# Shaping a nanobody against a bacterial DUF4404 protein

The target, a bacterial DUF4404 domain-containing protein: MIQNTIEKIEERLKKAESLTEENKAELINLLSTLKAEIIELSNTHSEHAESITGFTELSAREATRKEKNPELMKLSLEGLAASVEGFETSHPTLVGVVNRICTALSNLGI

The starting nanobody: EVQLVESGGGVVQPGGSLRLSCVASRIDFEDSVMAWYRQTPGNQRDWLATIFGGTIILYADSVKGRFTVSRDNAKNTVYLQMNSLRPEDTALYYCRDEDDSYWGQGTLVTVSS

In silico complex, binder last:
């Protein structure tokens, strides 16, 4: 479920020792906005909503790992960004929040 | 207790195929991020592929189009189907549970004529 997955991501971020409190707060705020946008999107585009949710979770897992995999991190963030392609006009808030999450997670990984 | 066991390695000619298996002793296998790596002597392990959930599968450029990863959650098993094998694919192949940083013992693949 999308709601359960977002909660798992939030818990992972709260427990991550590699994140500053500022980074945690920023990402948790962005995830709150994402949750609302994905729930709305799931009413009309359920497969896209699931794809966005899955790539967000993978990206957060990879950004918070102790042993980083830079190639996988890059591909995961590219997948997240690609998952909202085509929604720029119809769902600008969704695209905006995804791009901000990608930037925030990229800054954690290197 | 908790183990990752790779199998299916062997000797194959160039252009051939092999299917590797990795059996994991993990309670929540369905939520795992499972990956395949390989290692040649004297080198670091190279990432090949990752499978997460039912729909997210990522490949390194070096194997894209030739290797396919899949999972069977009922058997706690991840597979790596390797096609169009080349001599440079000769390596020790490992599966890994990325959440717990555990490695299997590896299974050797030799591609030679």
């Amino acid at each position: 479920m999308i709601q359960n997955t977002i909660e798992k991501i939030e818990e992972r971020l709260k427990k991550a020792e590699s994140l500053t409190e500022e980074n945690k707060a920023e990402l948790i705020n962005l995830l709150s906005t994402l949750k609302a946008e994905i729930i709305e999107l799931s009413n009309t585009h359920s497969e896209h909503a699931e794809s966005i949710t899955g790539f967000t979770e993978l990206s957060a897992r990879e950004a918070t790992r102790k042993e980083k995999n830079p190639e996988l991190m890059k591909l995961s963030l590219e997948g997240l960004a690609a998952s909202v392609e085509g929604f720029e006009t119809s769902h600008p808030t969704l695209v905006g929040v995804v791009n901000r999450i990608c930037t925030a997670l990229s800054n954690l990984g290197i | 207790e908790v183990q990752l066991v790779e199998s299916g390695g062997g000797v194959v000619q160039p252009g051939g195929s092999l299917r590797l298996s990795c059996v994991a002793s993990r309670i929540d296998f369905e939520d795992s991020v499972m990956a395949w790596y390989r290692q040649t002597p004297g080198n670091q392990r190279d990432w090949l592929a990752t499978i997460f959930g039912g729909t997210i599968i990522l490949y390194a450029d070096s194997v894209k189009g030739r290797f396919t990863v899949s999972r069977d959650n009922a058997k706690n098993t991840v597979y790596l189907q390797m096609n169009s094998l080349r001599p440079e694919d000769t390596a020790l192949y490992y599966c890994r549970d990325e959440d717990d940083s555990y490695w299997g013992q590896g299974t050797l693949v030799t591609v030679s004529s």

The site is mostly helical. Target residues G54, F55, L58, L72 and L75 offer a largely nonpolar surface, bordered by charged residues such as E57, R61, R65 and E71. Numbering runs sequentially along each chain, with no antibody scheme.

All structures and outcomes here are computed predictions, with no lab measurement behind them. Each variant is built from and compared with the reference, the best design so far.

## CDR2 and the helical face

Q: What happens to predicted affinity when I56H is introduced into the binder?

A: It falls sharply. Binder I56 packs against target G54 and F55, while the histidine variant has no reliable pose. Glycine leaves the helix surface exposed, and a nonpolar side chain probably covers it better than a polar ring.

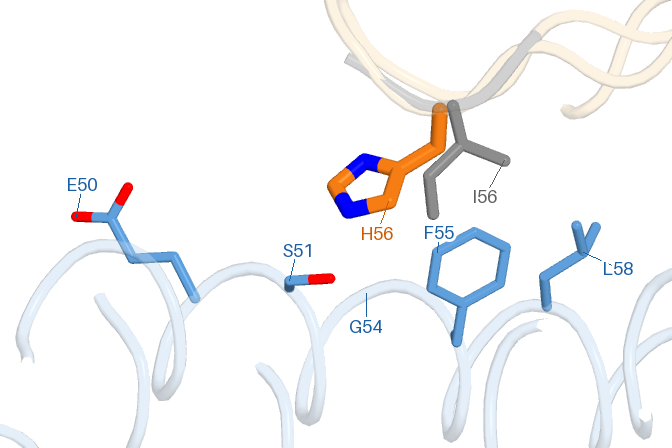
I56H near target G54, F55 and L58, with the old side chain gray, the new one orange and target residues blue. Dashes in these pictures mark polar contacts in a single prediction; the discussion ignores those that don't recur across predictions.

Q: Would the T50P variant be preferred over the reference?

A: No, the reference is predicted to bind better. Binder T50 rests on target L72, and with proline no dependable pose emerges. Proline lacks a backbone NH and may disturb the strand leading into CDR2.

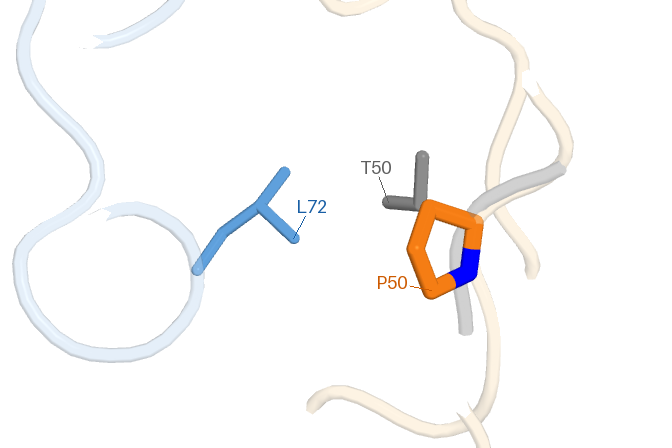
T50P beside target L72.

Q: Does I57K strengthen the binder's modelled hold?

A: Yes, predicted binding improves, and this variant becomes the reference. Neither isoleucine nor lysine at binder position 57 touches the target consistently, so the contacts do not explain the gain.

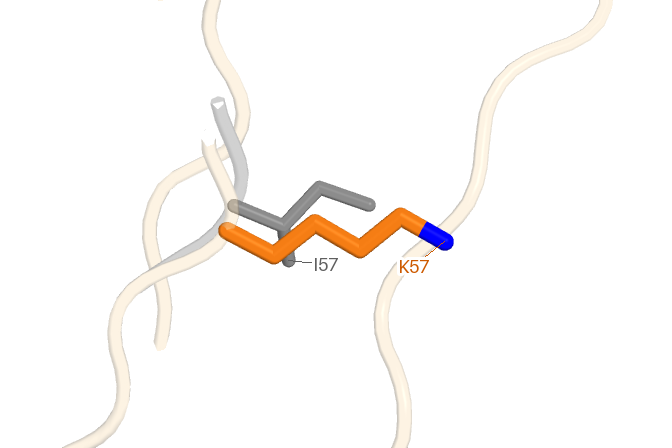
I57K, with no target residue close enough to draw.

## The charged edge and the leucine patch

Q: Would D99F in CDR3 hurt the binder's grip?

A: Yes, it is predicted to weaken it greatly. Binder D99 packs against target R61 and forms salt bridges with R61 and R65. Phenylalanine cannot pair with those charges, a likely reason the variant finds no convincing pose.

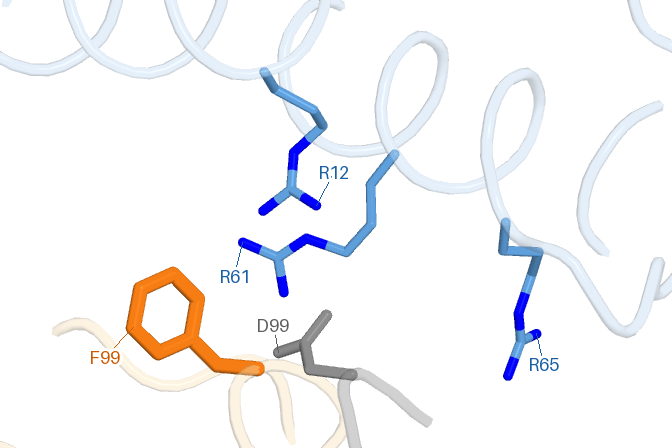
D99F with target R12, R61 and R65.

Q: How does affinity respond to L58A and Y59S together?

A: Predicted affinity drops steeply, and the pose becomes uncertain. Binder L58 lies against target L72, L75 and S76, while binder Y59 only grazes L75. Shrinking both plausibly removes nonpolar packing, though neither edit can be blamed alone.

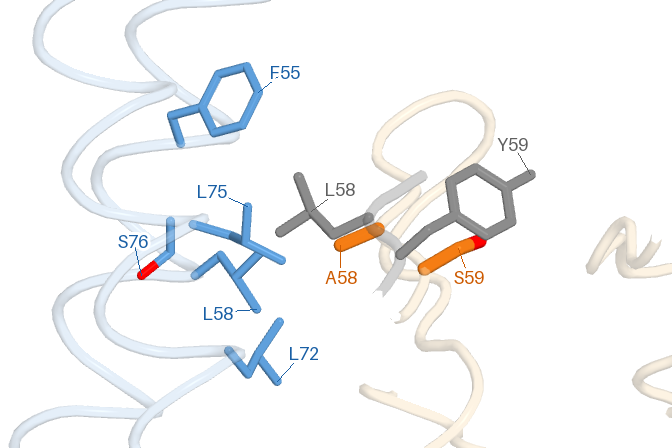
L58A and Y59S near target L58, L72, L75 and S76.

Q: Would a variant carrying E30D and E98Q be favored over the reference?

A: Yes, it is predicted to bind better, and both edits carry forward. Binder position 30 has no lasting contact either way. Binder Q98 keeps the backbone hydrogen bond that E98 makes to target R65, but loses the packing there. These contacts reveal neither the cause of the gain nor which edit supplies it.

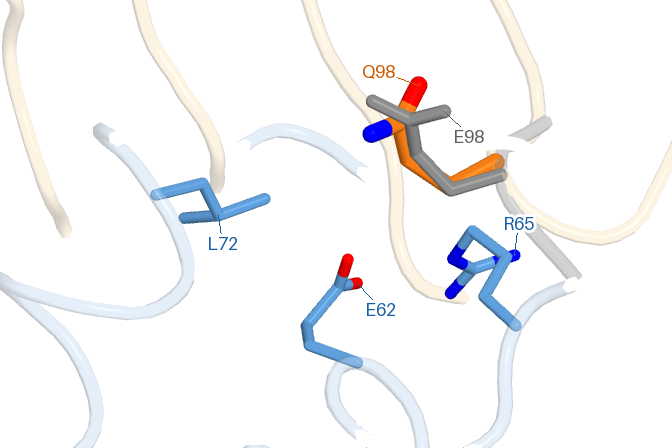
E98Q near target E62, R65 and L72.

## Side-chain size across CDR2 and CDR1

Q: Does F52N tighten the binder's hold?

A: Yes, modelled binding strengthens, making this the new reference. Binder F52 packs on target G54, E57, L58 and R61, whereas asparagine just brushes G54 and L58. Binder I56 gains packing on target L58, and binder R96 comes near the like-charged target R65. Binder D31 loses its salt bridge and backbone hydrogen bond to target R61, but also an unfavorable approach to E57. The smaller residue may let the binder settle more comfortably.

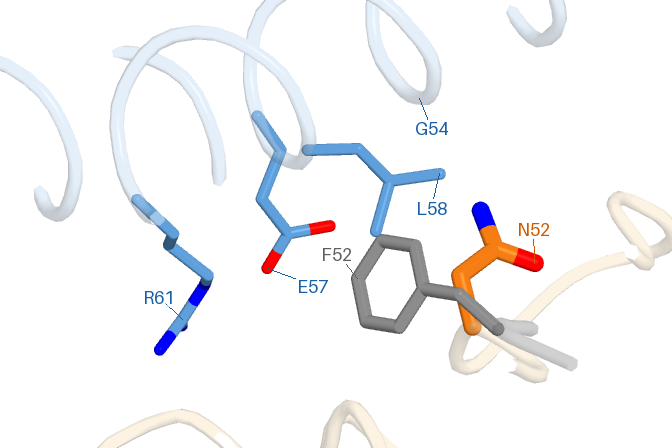
F52N with target G54, E57, L58 and R61.

Q: Would L58F with Y59F loosen the binder's grip?

A: Yes, predicted binding is far weaker. In this reference, binder L58 packs on target L75; phenylalanine also reaches F55, L58, L72 and S76. Binder position 59 skims target E71 and L75 with either ring. Binder T50 and N52 gain packing too, so broader contact does not guarantee a better prediction.

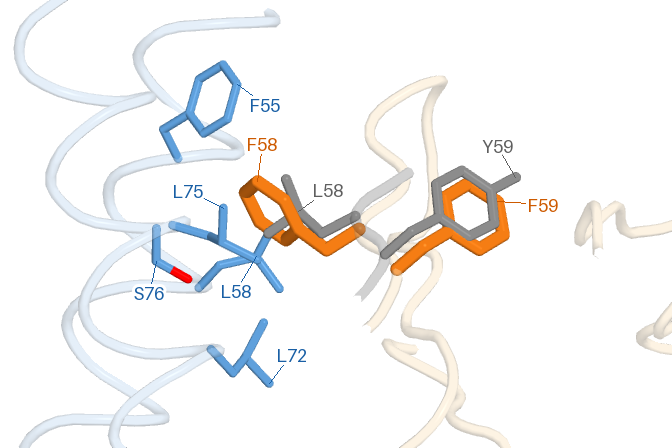
L58F and Y59F near target F55, L58, L72, L75 and S76.

Q: What does I56L do to affinity?

A: Predicted affinity falls. Leucine covers the same target residues as isoleucine: G54, F55 and L58. Nearby, binder T50 and L58 gain packing on target L58, while binder L58 loses target L75. Moving the side chain's branch point may nudge CDR2 into a poorer fit.

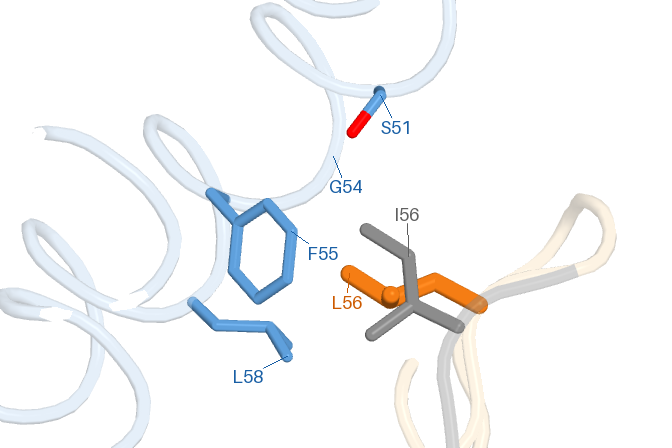
I56L with target S51, G54, F55 and L58.

Q: Would L58F alone be preferred over the reference?

A: No, the reference is expected to bind far better. The ring again spreads from target L75 to F55, L58, L72 and S76, and binder N52 gains packing on target L58. This edit is enough for a large loss without Y59F. Given the earlier alanine-containing pair, leucine's intermediate size seems to suit the patch.

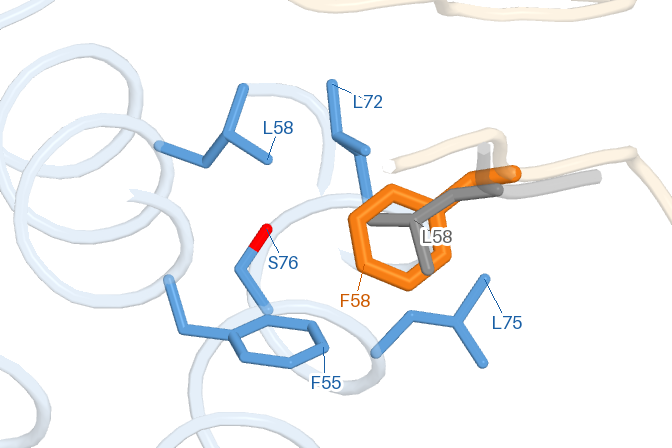
L58F with target F55, L58, L72, L75 and S76.

Q: Does T50Q strengthen the binder's hold?

A: No, predicted binding gets much weaker, with no trustworthy pose. Binder T50 now touches target L58 and L72 only lightly. Glutamine's longer polar side chain may fit poorly between those leucines. With proline also disfavored, threonine probably suits both the space and the backbone.

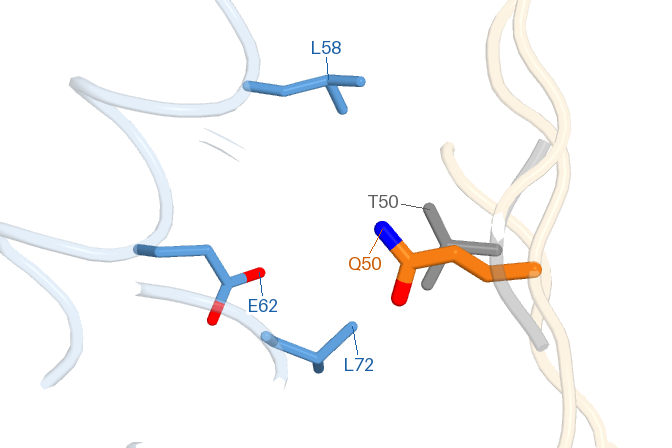
T50Q near target L58, E62 and L72.

Q: Would V33K in CDR1 hurt the binder's grip?

A: Yes, a severe weakening is predicted, and the variant cannot be placed reliably. Binder V33 nestles against target E57, L58 and R61. Lysine could in principle pair with E57, but its length and its charge beside R61 probably count against it.

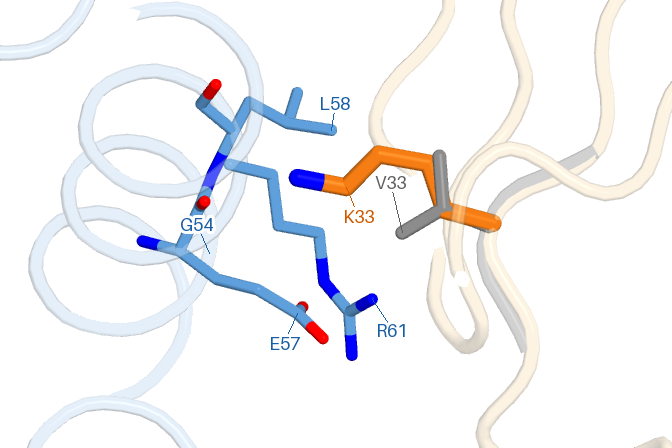
V33K laid onto the earlier design's pose, with target G54, E57, L58 and R61.

## Around the target's arginines and L75

Q: What happens to affinity when Y59K and D99Q come together?

A: Predicted affinity plunges, leaving no clear pose. Binder Y59 only grazes target E71 and L75, while binder D99 now forms salt bridges with target R12 and R61. Losing that negative charge is a plausible cause, but the pair does not isolate it.

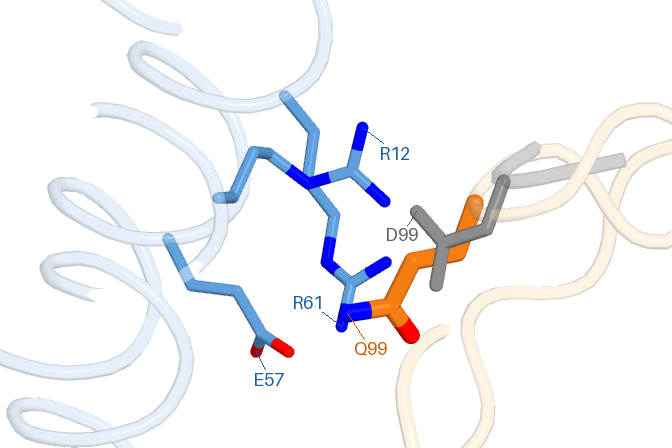
D99Q laid onto the earlier design's pose, with target R12, E57 and R61.

Q: Would the variant with V33L and D99S engage the target better than the reference?

A: No, it is predicted to bind far worse, and its pose is uncertain. One edit enlarges the binder side chain against target E57, L58 and R61; the other removes the charge that pairs with R12 and R61. Either could contribute.

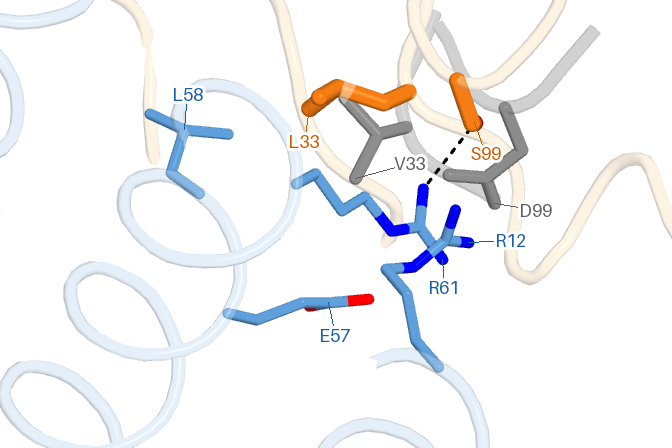
V33L and D99S with target R12, E57, L58 and R61.

Q: Does Y59L firm up the binder's hold?

A: No, modelled binding gets weaker. Leucine keeps the tyrosine's light touch on target L75 but loses that on E71. So small a contact change explains little; the ring may also support the binder's own structure.

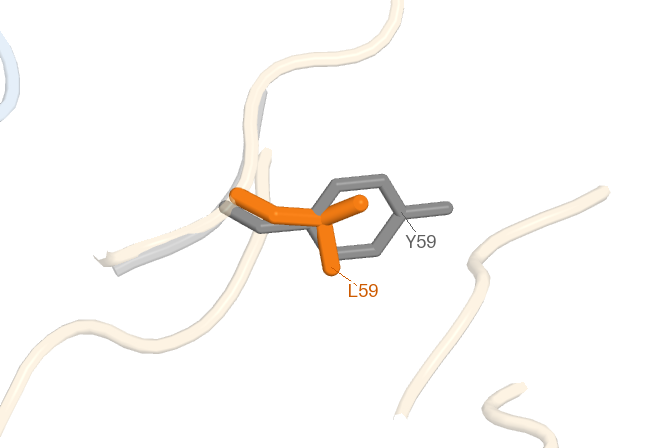
Y59L, with no target residue near enough to draw.

Q: Would V33L by itself hurt the binder's grip?

A: Yes, it is predicted to weaken it. Leucine still packs on target L58 and R61 but loses E57, while binder L58 gains target S76. As with lysine, extra length seems unwelcome. The loss is milder than with D99S included, suggesting that the serine adds its own penalty.

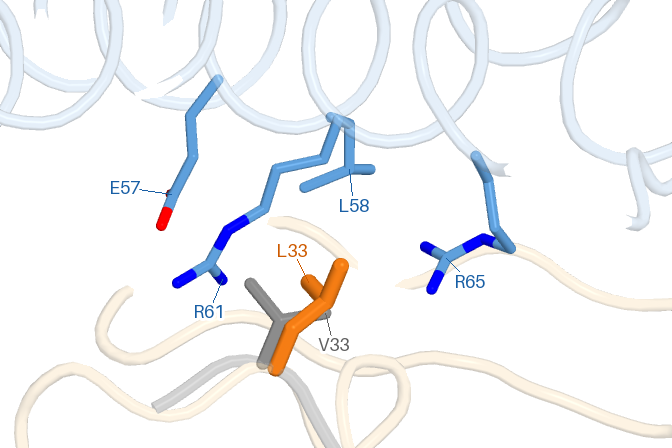
V33L with target E57, L58, R61 and R65.

Q: What happens to affinity with D99K in the binder?

A: Predicted affinity falls sharply. The salt bridges to target R12 and R61 disappear, and the binder adopts a different pose, where K99 makes a backbone hydrogen bond to target N29. Repulsion from the arginines is a likely contributor.

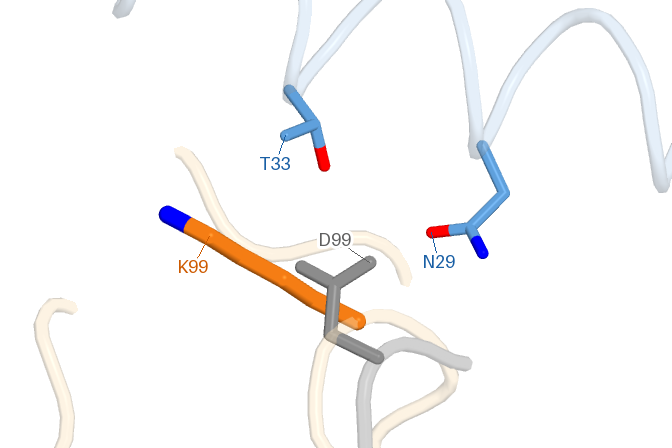
D99K with target N29 and T33, showing the old binder laid onto the new pose.

## The interface as a whole

The best design carries E30D, F52N, I57K and E98Q. It is predicted to bind far better than the starting nanobody, with a confidently modelled interface.

Its sequence: EVQLVESGGGVVQPGGSLRLSCVASRIDFDDSVMAWYRQTPGNQRDWLATINGGTIKLYADSVKGRFTVSRDNAKNTVYLQMNSLRPEDTALYYCRDQDDSYWGQGTLVTVSS

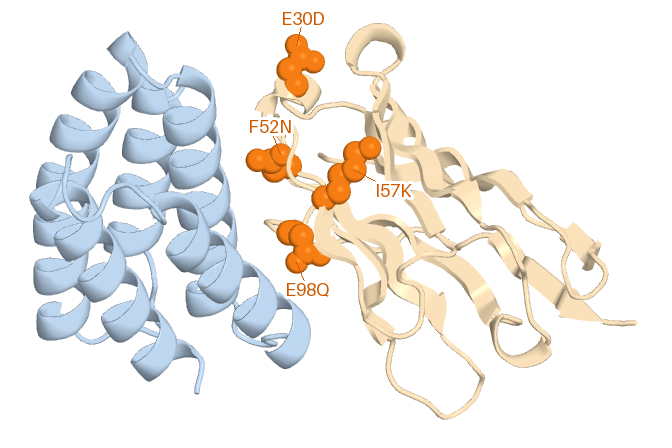
The final complex, with the target pale blue, the binder pale orange and side chains that differ from the start as orange spheres.

The predictions favor compact nonpolar side chains on the target's helices: binder V33 against E57, L58 and R61, binder I56 over G54, F55 and L58, and binder L58 against L75. Shape appears to matter, since even leucine fares worse at 33 and 56. Framework W47, never edited, also packs on target N69, E71, L72 and L75.

At the charged edge, they favor an acidic residue at binder position 99, where aspartate pairs with target R12 and R61. Every variant that removes it fares far worse.

Around these anchors, the predictions prefer threonine at binder position 50, tyrosine at 59 and asparagine over phenylalanine at 52. Binder K57 and the D30 and Q98 pair are favored without a clear contact explanation. The changes to avoid are longer side chains at 33, proline or glutamine at 50, aromatic rings at 56 or 58, and a neutral or positive residue at 99.